# A minibinder against 6-carboxy-5,6,7,8-tetrahydropterin synthase

The target is a bacterial enzyme, 6-carboxy-5,6,7,8-tetrahydropterin synthase, and the binder is an 85-residue miniprotein.

Target sequence: MFELKVTEEFASAHNLRNYQGKCENIHGHNYVVNLYVQGKELQHNEMLVDFKILKNILRTIMDYLDHKYLNDIAPFDKWNPTGENIARYIYGEASRMLLEKGINNAWVGKVEVYETSTSSATYWE

Starting binder: QVRSLEEAERLIDEILRVARTLPEEYRGRFIVEFIFKLQRNGYTDDPDRPFRITLADLERIQRELYERAEELRREYEEEEARRRR

Backbone model:
Amino acid sequence: MFELKVTEEFASAHNLRNYQGKCENIHGHNYVVNLYVQGKELQHNEMLVDFKILKNILRTIMDYLDHKYLNDIAPFDKWNPTGENIARYIYGEASRMLLEKGINNAWVGKVEVYETSTSSATYWE
Amino acid sequence: QVRSLEEAERLIDEILRVARTLPEEYRGRFIVEFIFKLQRNGYTDDPDRPFRITLADLERIQRELYERAEELRREYEEEEARRRR
């Protein structure tokens, strides 16, 4: 089994709805995102996946999220933009983009999202 | 500290209000810019972190808010004029 990791960052603002349905004050975070891609078989060039491809996938997702008020963009206009839901969103998008690029020997293992240097949420299936 | 918290919350509302007066493509960046500015100057609603932002900080940031919004409106108008040529 092989695992590759690529890391990117984005900065955004969000509110979270509390248990009373009211929005908390807006918070801004510098997010650090780790994308983990796994597979068992190397390609003919002995790479699992080219890092340039993984970085491009992750950067495309980061560009969508970066410098946004997350509550105003999909899917966070409906989902609370928690670290958990951000990780889940990135996982789904990265998985879709791997398939679109015809990469069949590898899959997204997990996505890890740090809201601070000491706090992260991880999503995997 | 109560006054500074109340004024910070009022400024956050004003940031959102002013952002809605901007073209849509500037709104997110504008909001993010000013929320981070508050945080770098000591605003927090985290009970485990010290709330250090002062009324003077808030007054300065509010002046910058209006100046930045006008700058972005001018930039948008210039870009629209170039497209219409």

The site combines the target's strand residues Ala11 to Ala13 and His27 to Asn30 with its loop residues Asn25, Ile26 and His67 to Tyr69. The binder presents mainly its second helix, through Arg29, Ile31, Val32, Ile35, Phe36 and Gln39. Leu16 joins from the first helix, and Tyr43 and Asp45 from a loop.

All structures and binding effects here come from computation, not experiment. Each round makes a few swaps in the baseline, the best design up to that point.

## The face of the second helix

Round 1 tries Ile31Ala/Phe36Glu, and predicted affinity falls sharply. Binder Ile31 lies against target Tyr69, while Phe36 covers the target's Ala11, Gly28, His29 and Asn30. The variant has no reliable docked pose. Alanine probably falls short of the tyrosine, and glutamate brings a charge that is costly to bury, though either swap could dominate.

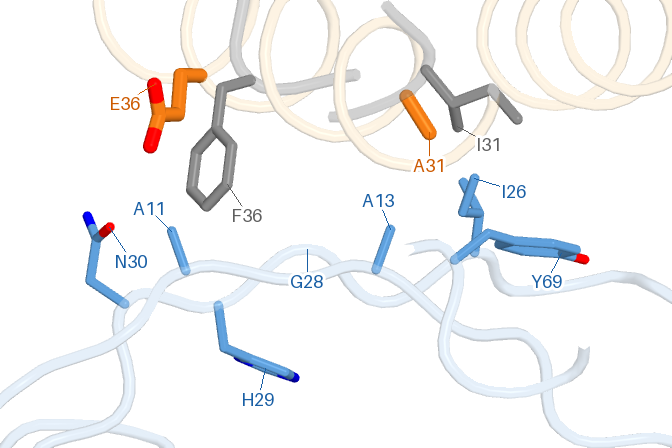
Phe36Glu and Ile31Ala by target Gly28, His29, Asn30 and Tyr69, with old side chains gray, new ones orange and target residues blue. Dashes in these pictures mark polar contacts in a single prediction; the description keeps to bonds found in a majority of the models.

In round 2, Arg29His/Val32Ile is a predicted loss for binding. Binder His29 rests on target His67 but lacks the backbone-to-backbone hydrogen bond that Arg29 makes there. Ile32 keeps valine's contacts with target Ser12 and His67, trading Lys68 for Ala13. Its extra carbon may nudge the helix enough to break that bond.

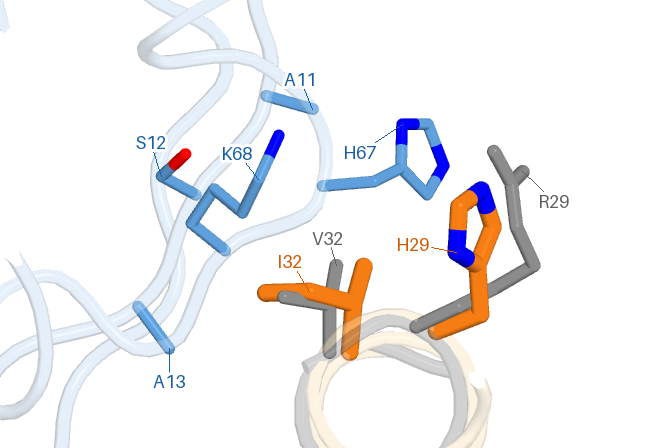
Val32Ile and Arg29His beside target Ser12, Ala13, His67 and Lys68.

Round 3 brings Ile35Val/Phe36Thr/Gln39Met, whose modelled hold on the target is far looser than the baseline's. Binder Ile35 normally packs against target Ile26 and His27, and Gln39 hydrogen-bonds to the backbone of target Gly28. No convincing complex emerges, plausibly because positions 35 and 36 both shrink and methionine lacks glutamine's amide.

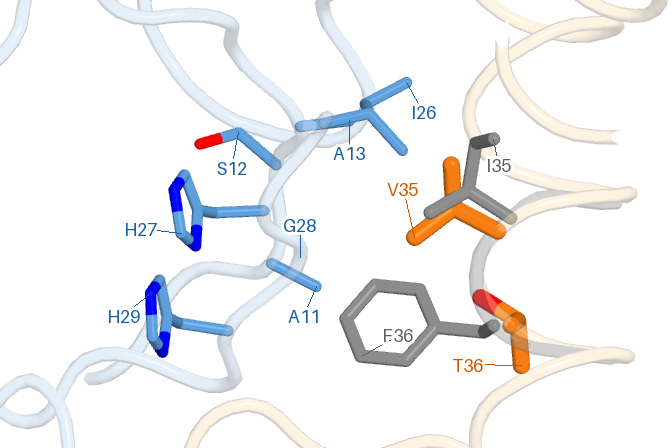
Ile35Val and Phe36Thr near target Ile26, His27, Gly28 and His29.

## The periphery and the loop

Under Leu5Arg/Tyr26Val, in round 4, predicted affinity goes up. Neither binder position touches the target steadily, before or after, so the contacts offer no explanation. An effect on the binder's own fold or surface is possible. Both swaps enter the baseline.

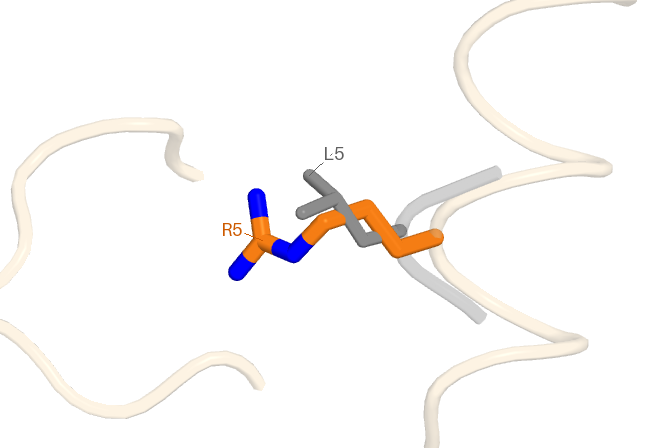
Leu5Arg, with no target residue close enough to draw.

Round 5's Val2Arg/Glu9Leu/Asp45Ala variant looks, in the model, like a better binder than the baseline. Binder position 2 stays clear of the target, and position 9 only grazes target Asn25 as either residue. Ala45 gives up aspartate's hydrogen bond to target His27 and packs against both Asn25 and His27. Binder Tyr43 gains a hydrogen bond to the backbone of target Ile26, while Phe36 loses touch with target Ala11.

A small, uncharged residue may let the loop settle more favorably, although the credit cannot be divided among the swaps. All three are carried forward.

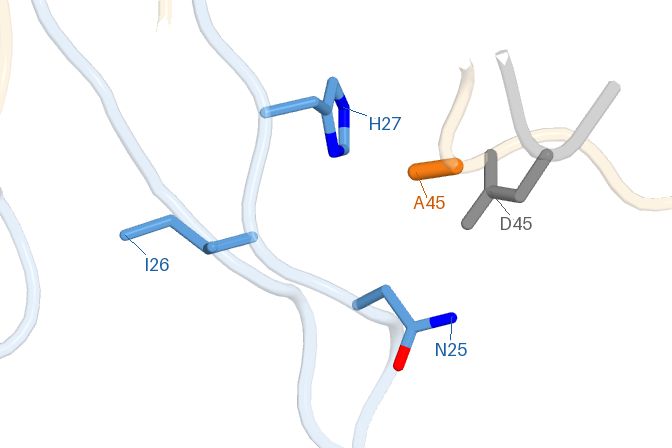
Asp45Ala beside target Asn25, Ile26 and His27.

## The helix backbone and its surroundings

Round 6 tests Val32Pro/Ile35Thr/Phe36His, and the affinity prediction points steeply down. The binder's packing runs from target Ser12, His67 and Lys68 at position 32 to the Ile26–Asn30 stretch at 35 and 36, and the variant finds no dependable pose. Proline lacks the amide hydrogen that a helix uses, and the other swaps make a greasy face more polar.

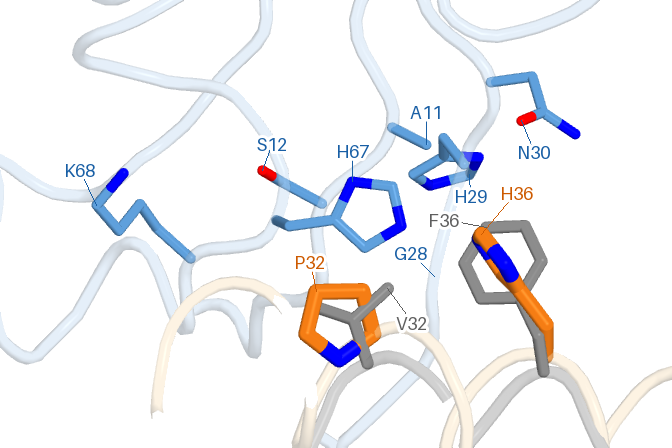
Phe36His and Val32Pro, laid onto the baseline's pose, near target Ser12, Gly28, His29 and His67.

Leu9Asn/Ile31Pro, in round 7, is a large computed loss for binding. Binder Leu9 merely brushes target Asn25, whereas Ile31 packs on target Tyr69. The variant cannot be placed with confidence. Proline is the likelier culprit, since it removes the isoleucine and may also distort the second helix.

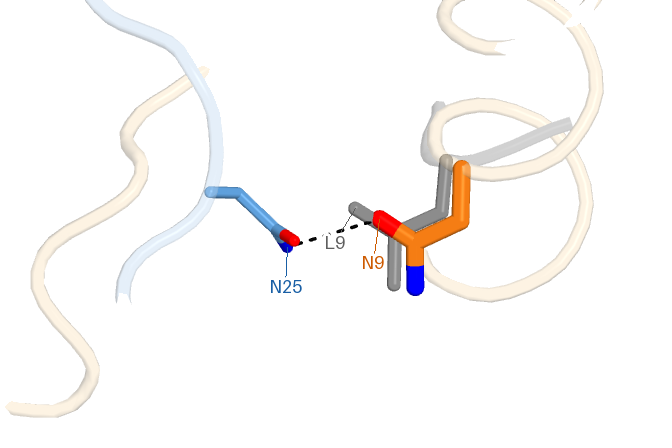
Leu9Asn near target Asn25.

Judged against the baseline, round 8's Phe30Leu/Ala45Asp/Thr54Ser variant has a looser predicted hold. Binder positions 30 and 54 make no steady target contact in either form. Asp45 recovers its hydrogen bond to target His27, but alanine's packing goes, as does the bond from binder Tyr43 to target Ile26. A new hydrogen bond need not pay for what it displaces.

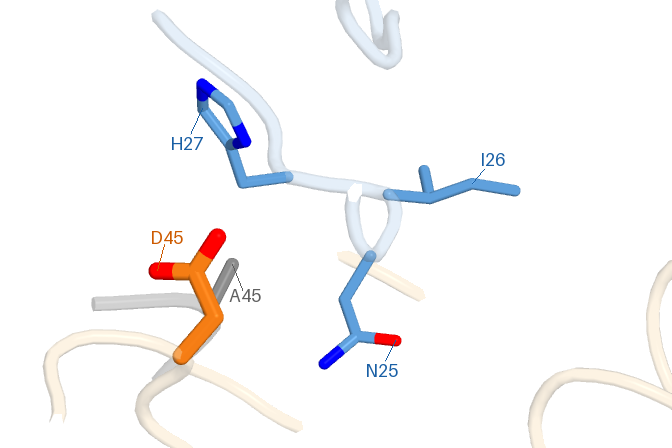
Ala45Asp beside target Asn25, Ile26 and His27.

## Along the second helix, from His67 to Gly28 of the target

Under round 9's Ile12Leu/Arg29Lys/Ile31Met, modelled affinity drops a long way. These swaps are conservative, and the contacts change little. Binder Leu12 skims target Asn25 as well as Ile26, Met31 still meets target Tyr69, and Phe36 regains target Ala11. Lys29 keeps the backbone bond to target His67 but loses the packing that Arg29 has there in this baseline. That hardly explains so large a drop.

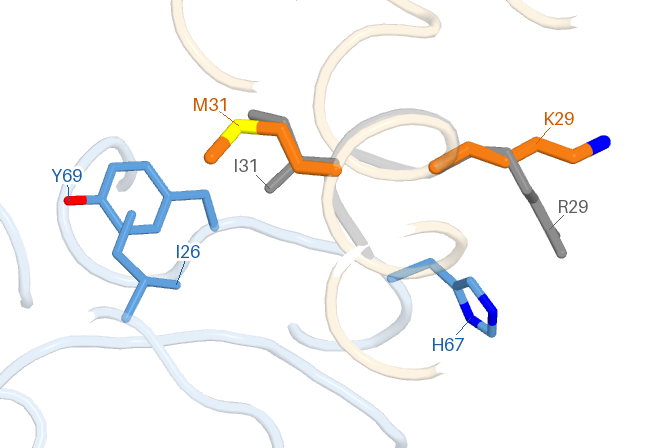
Ile31Met and Arg29Lys with target Ile26, His67 and Tyr69.

Round 10's Arg29Thr/Ile35Gln/Gln39Tyr variant is predicted to be a much worse binder than the baseline. It has no trustworthy pose, so the old contacts are the only guide. Glutamine puts a polar group against target Ile26, and tyrosine may be too bulky where binder Gln39 fits against target His27 and Gly28.

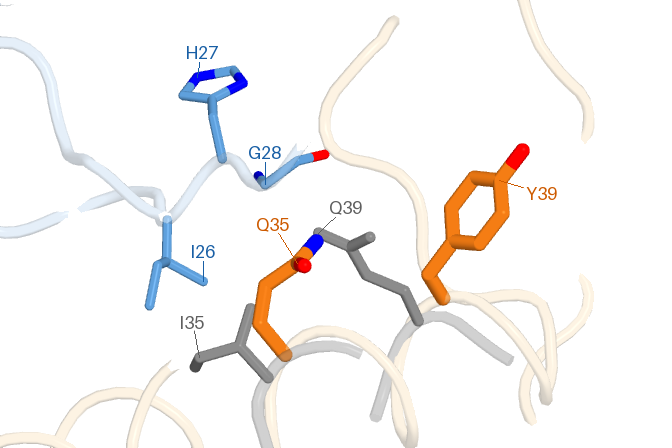
Ile35Gln and Gln39Tyr by target Ile26, His27 and Gly28.

Round 11, Arg29Ser/Gln39Asp, also comes back with much lower predicted affinity. Binder Ser29 retains the backbone bond to target His67 without the packing, and Asp39 has no steady target contact. Aspartate is shorter than glutamine and cannot donate a hydrogen bond as the amide does.

The binder's loop suffers too, with Tyr43 losing its bond to target Ile26 and Ala45 leaving target His27. New packing of binder Leu16 on target Tyr69 and Phe36 on target Ala11 apparently does not compensate.

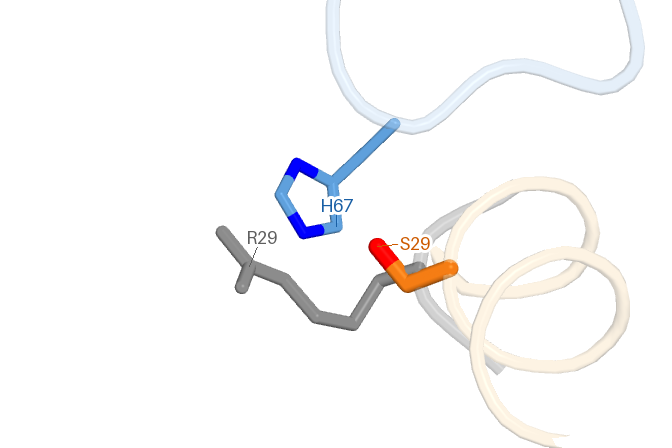
Arg29Ser beside target His67.

In round 12, Arg29Leu/Gln39Asn is a heavy predicted loss for binding, with no well-defined complex. Asparagine keeps the amide but is a carbon shorter, so it may not reach the backbone of target Gly28. Arginine's fit against target His67 changes at the same time, so length is not tested alone.

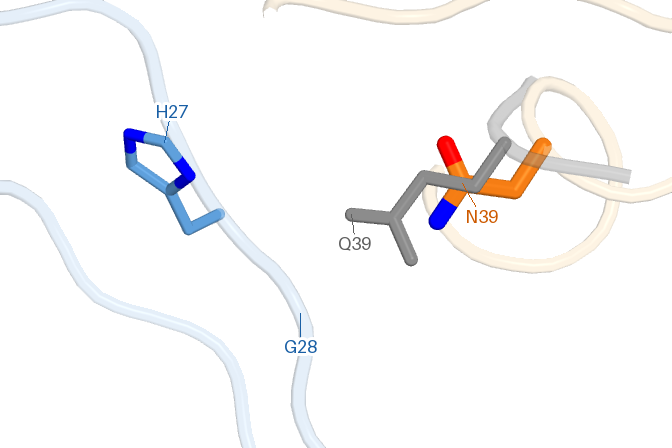
Gln39Asn near target His27 and Gly28.

## The first helix and the Asn25–His27 edge of the site

Round 13's Leu9Asn/Ile15Val/Ala45Asp variant grips the target less firmly than the baseline in the model. Binder Asn9 grazes target Asn25 as leucine does, and position 15 stays out of steady contact. Asp45 exchanges alanine's packing for hydrogen bonds to target Asn25 and His27. Binder Val32 loses target Lys68, and Tyr43 again loses its bond to target Ile26. The echo of round 8 suggests that aspartate holds the loop in a less useful position.

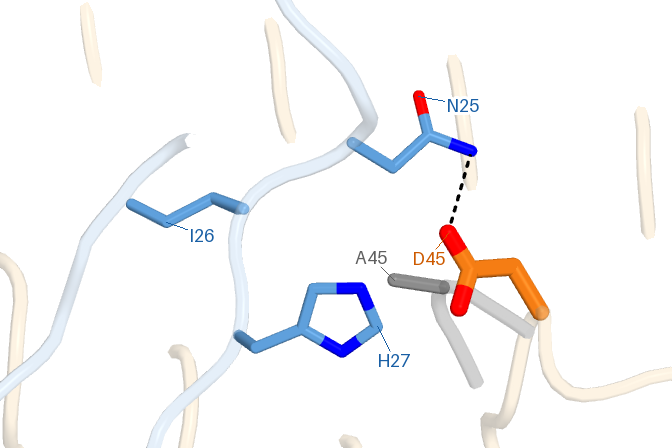
Ala45Asp with target Asn25, Ile26 and His27.

With Leu16Glu/Ile31Lys/Phe36Lys, in round 14, computed affinity goes far down. Binder Leu16 has no steady target contact in this baseline, but Ile31 and Phe36 still cover target Tyr69 and the Gly28–Asn30 strand. No credible pose is found. As in round 1, burying charge on this face is a likely problem.

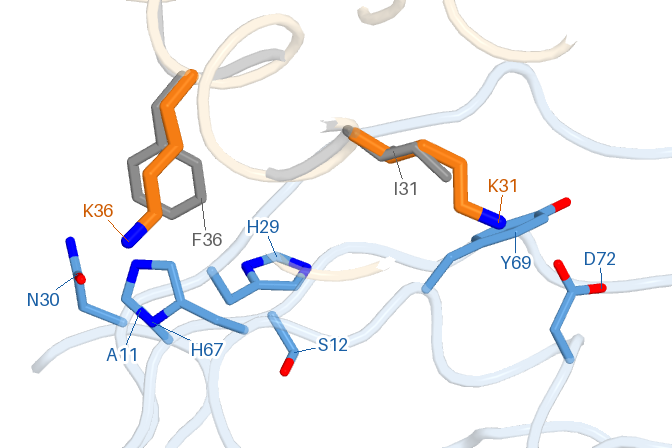
Phe36Lys and Ile31Lys, laid onto the baseline's pose, near target His29, Asn30 and Tyr69.

Round 15's Arg29Asp/Ile35Arg variant is expected to bind far worse than the baseline, and its placement is uncertain. The charge reverses beside target His67, and a long cation replaces the compact hydrophobe that sits on target Ile26 and His27. Crowding and the cost of shedding water could both contribute.

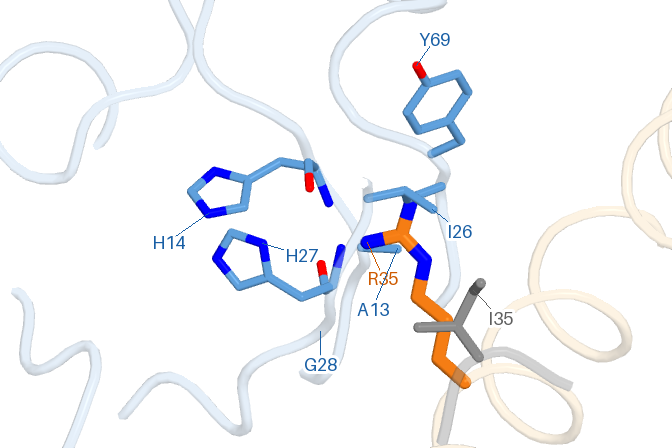
Ile35Arg, laid onto the baseline's pose, near target Ile26, His27 and Gly28.

For round 16, Ile12Ser/Gln39Arg/Ala45Leu, the affinity forecast is sharply down. Binder Ser12 packs on target Ile26, which isoleucine only grazes, and hydrogen-bonds to its backbone. Binder Ile15 picks up target Ile26, and Leu16 picks up target Tyr69. Arg39 keeps the bond to target Gly28 and Leu45 makes a backbone bond to target Asn25, but both lose their predecessors' packing.

Binder Val32 also leaves target Lys68, Ile35 leaves target His27, and Tyr43 loses its bond to target Ile26. The binder seems to shift toward its first helix at the expense of the main interface.

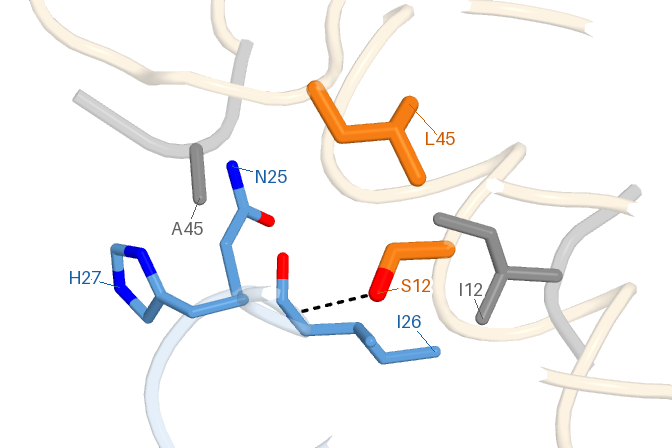
Ala45Leu and Ile12Ser beside target Asn25, Ile26 and His27.

## The helix face over the target's strands

Phe36Ser/Gln39Tyr, in round 17, is a major modelled loss for binding and yields no reliable pose. Serine takes the ring off the target's Gly28–Asn30 strand, and tyrosine replaces the amide that bonds to Gly28. Glycine leaves its backbone open to a flat side chain, but a ring placed one helical turn along evidently does not stand in for binder Phe36.

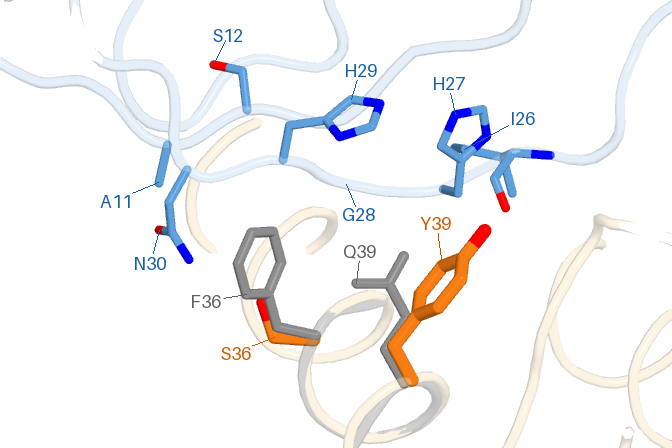
Phe36Ser and Gln39Tyr, laid onto the baseline's pose, by target His27, Gly28, His29 and Asn30.

Judged against the baseline, round 18's Ile12Lys/Val32Arg/Tyr43Lys variant has a much looser predicted hold, and no stable docking emerges. Arginine probably overfills valine's niche among target Ser12, His67 and Lys68, and may repel that lysine. The other swaps put positive charge near target Ile26 and remove the binder tyrosine that bonds to its backbone.

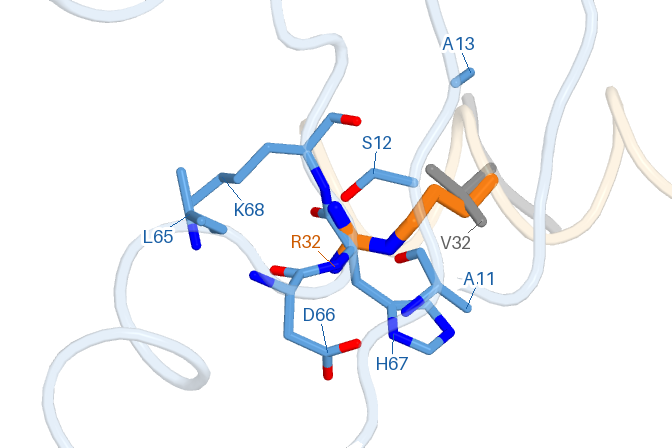
Val32Arg, laid onto the baseline's pose, near target Ser12, His67 and Lys68.

## The complete interface

The best design is the baseline from round 5, carrying Val2Arg/Leu5Arg/Glu9Leu/Tyr26Val/Asp45Ala. It is predicted to bind far better than the start, with a confidently modelled interface.

Final binder: QRRSREEALRLIDEILRVARTLPEEVRGRFIVEFIFKLQRNGYTADPDRPFRITLADLERIQRELYERAEELRREYEEEEARRRR

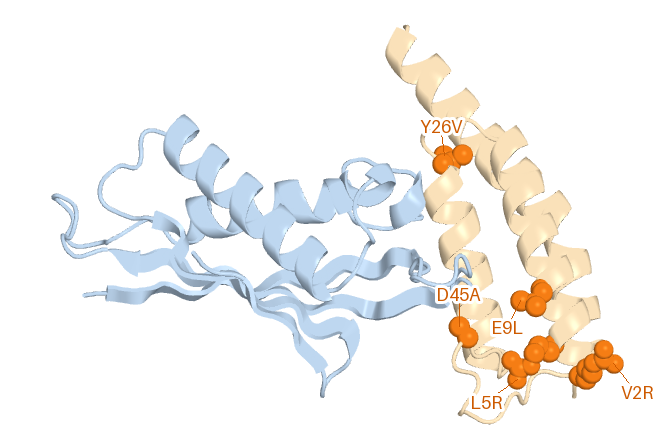
The final complex, with the target pale blue, the binder pale orange and the side chains that differ from the start as orange spheres.

The predictions favor keeping the binder's second-helix face intact, although swaps always come in groups and each residue's share is an inference. That means branched hydrophobes at 31 against target Tyr69 and at 35 against target Ile26 and His27. It also means a small valine at 32 among target Ser12, His67 and Lys68, and phenylalanine at 36 over the target's Gly28–Asn30 strand. At the ends, Arg29 and Gln39 each combine packing with a hydrogen bond to the target's backbone, at His67 and Gly28 respectively.

In the binder's loop, the models prefer a small, uncharged residue at 45 against target Asn25 and His27, leaving Tyr43 able to bond to the backbone of target Ile26. They disfavor proline in the second helix, charged or polar replacements on its hydrophobic face, changes of length at 39, and hydrogen bonds gained at the cost of packing.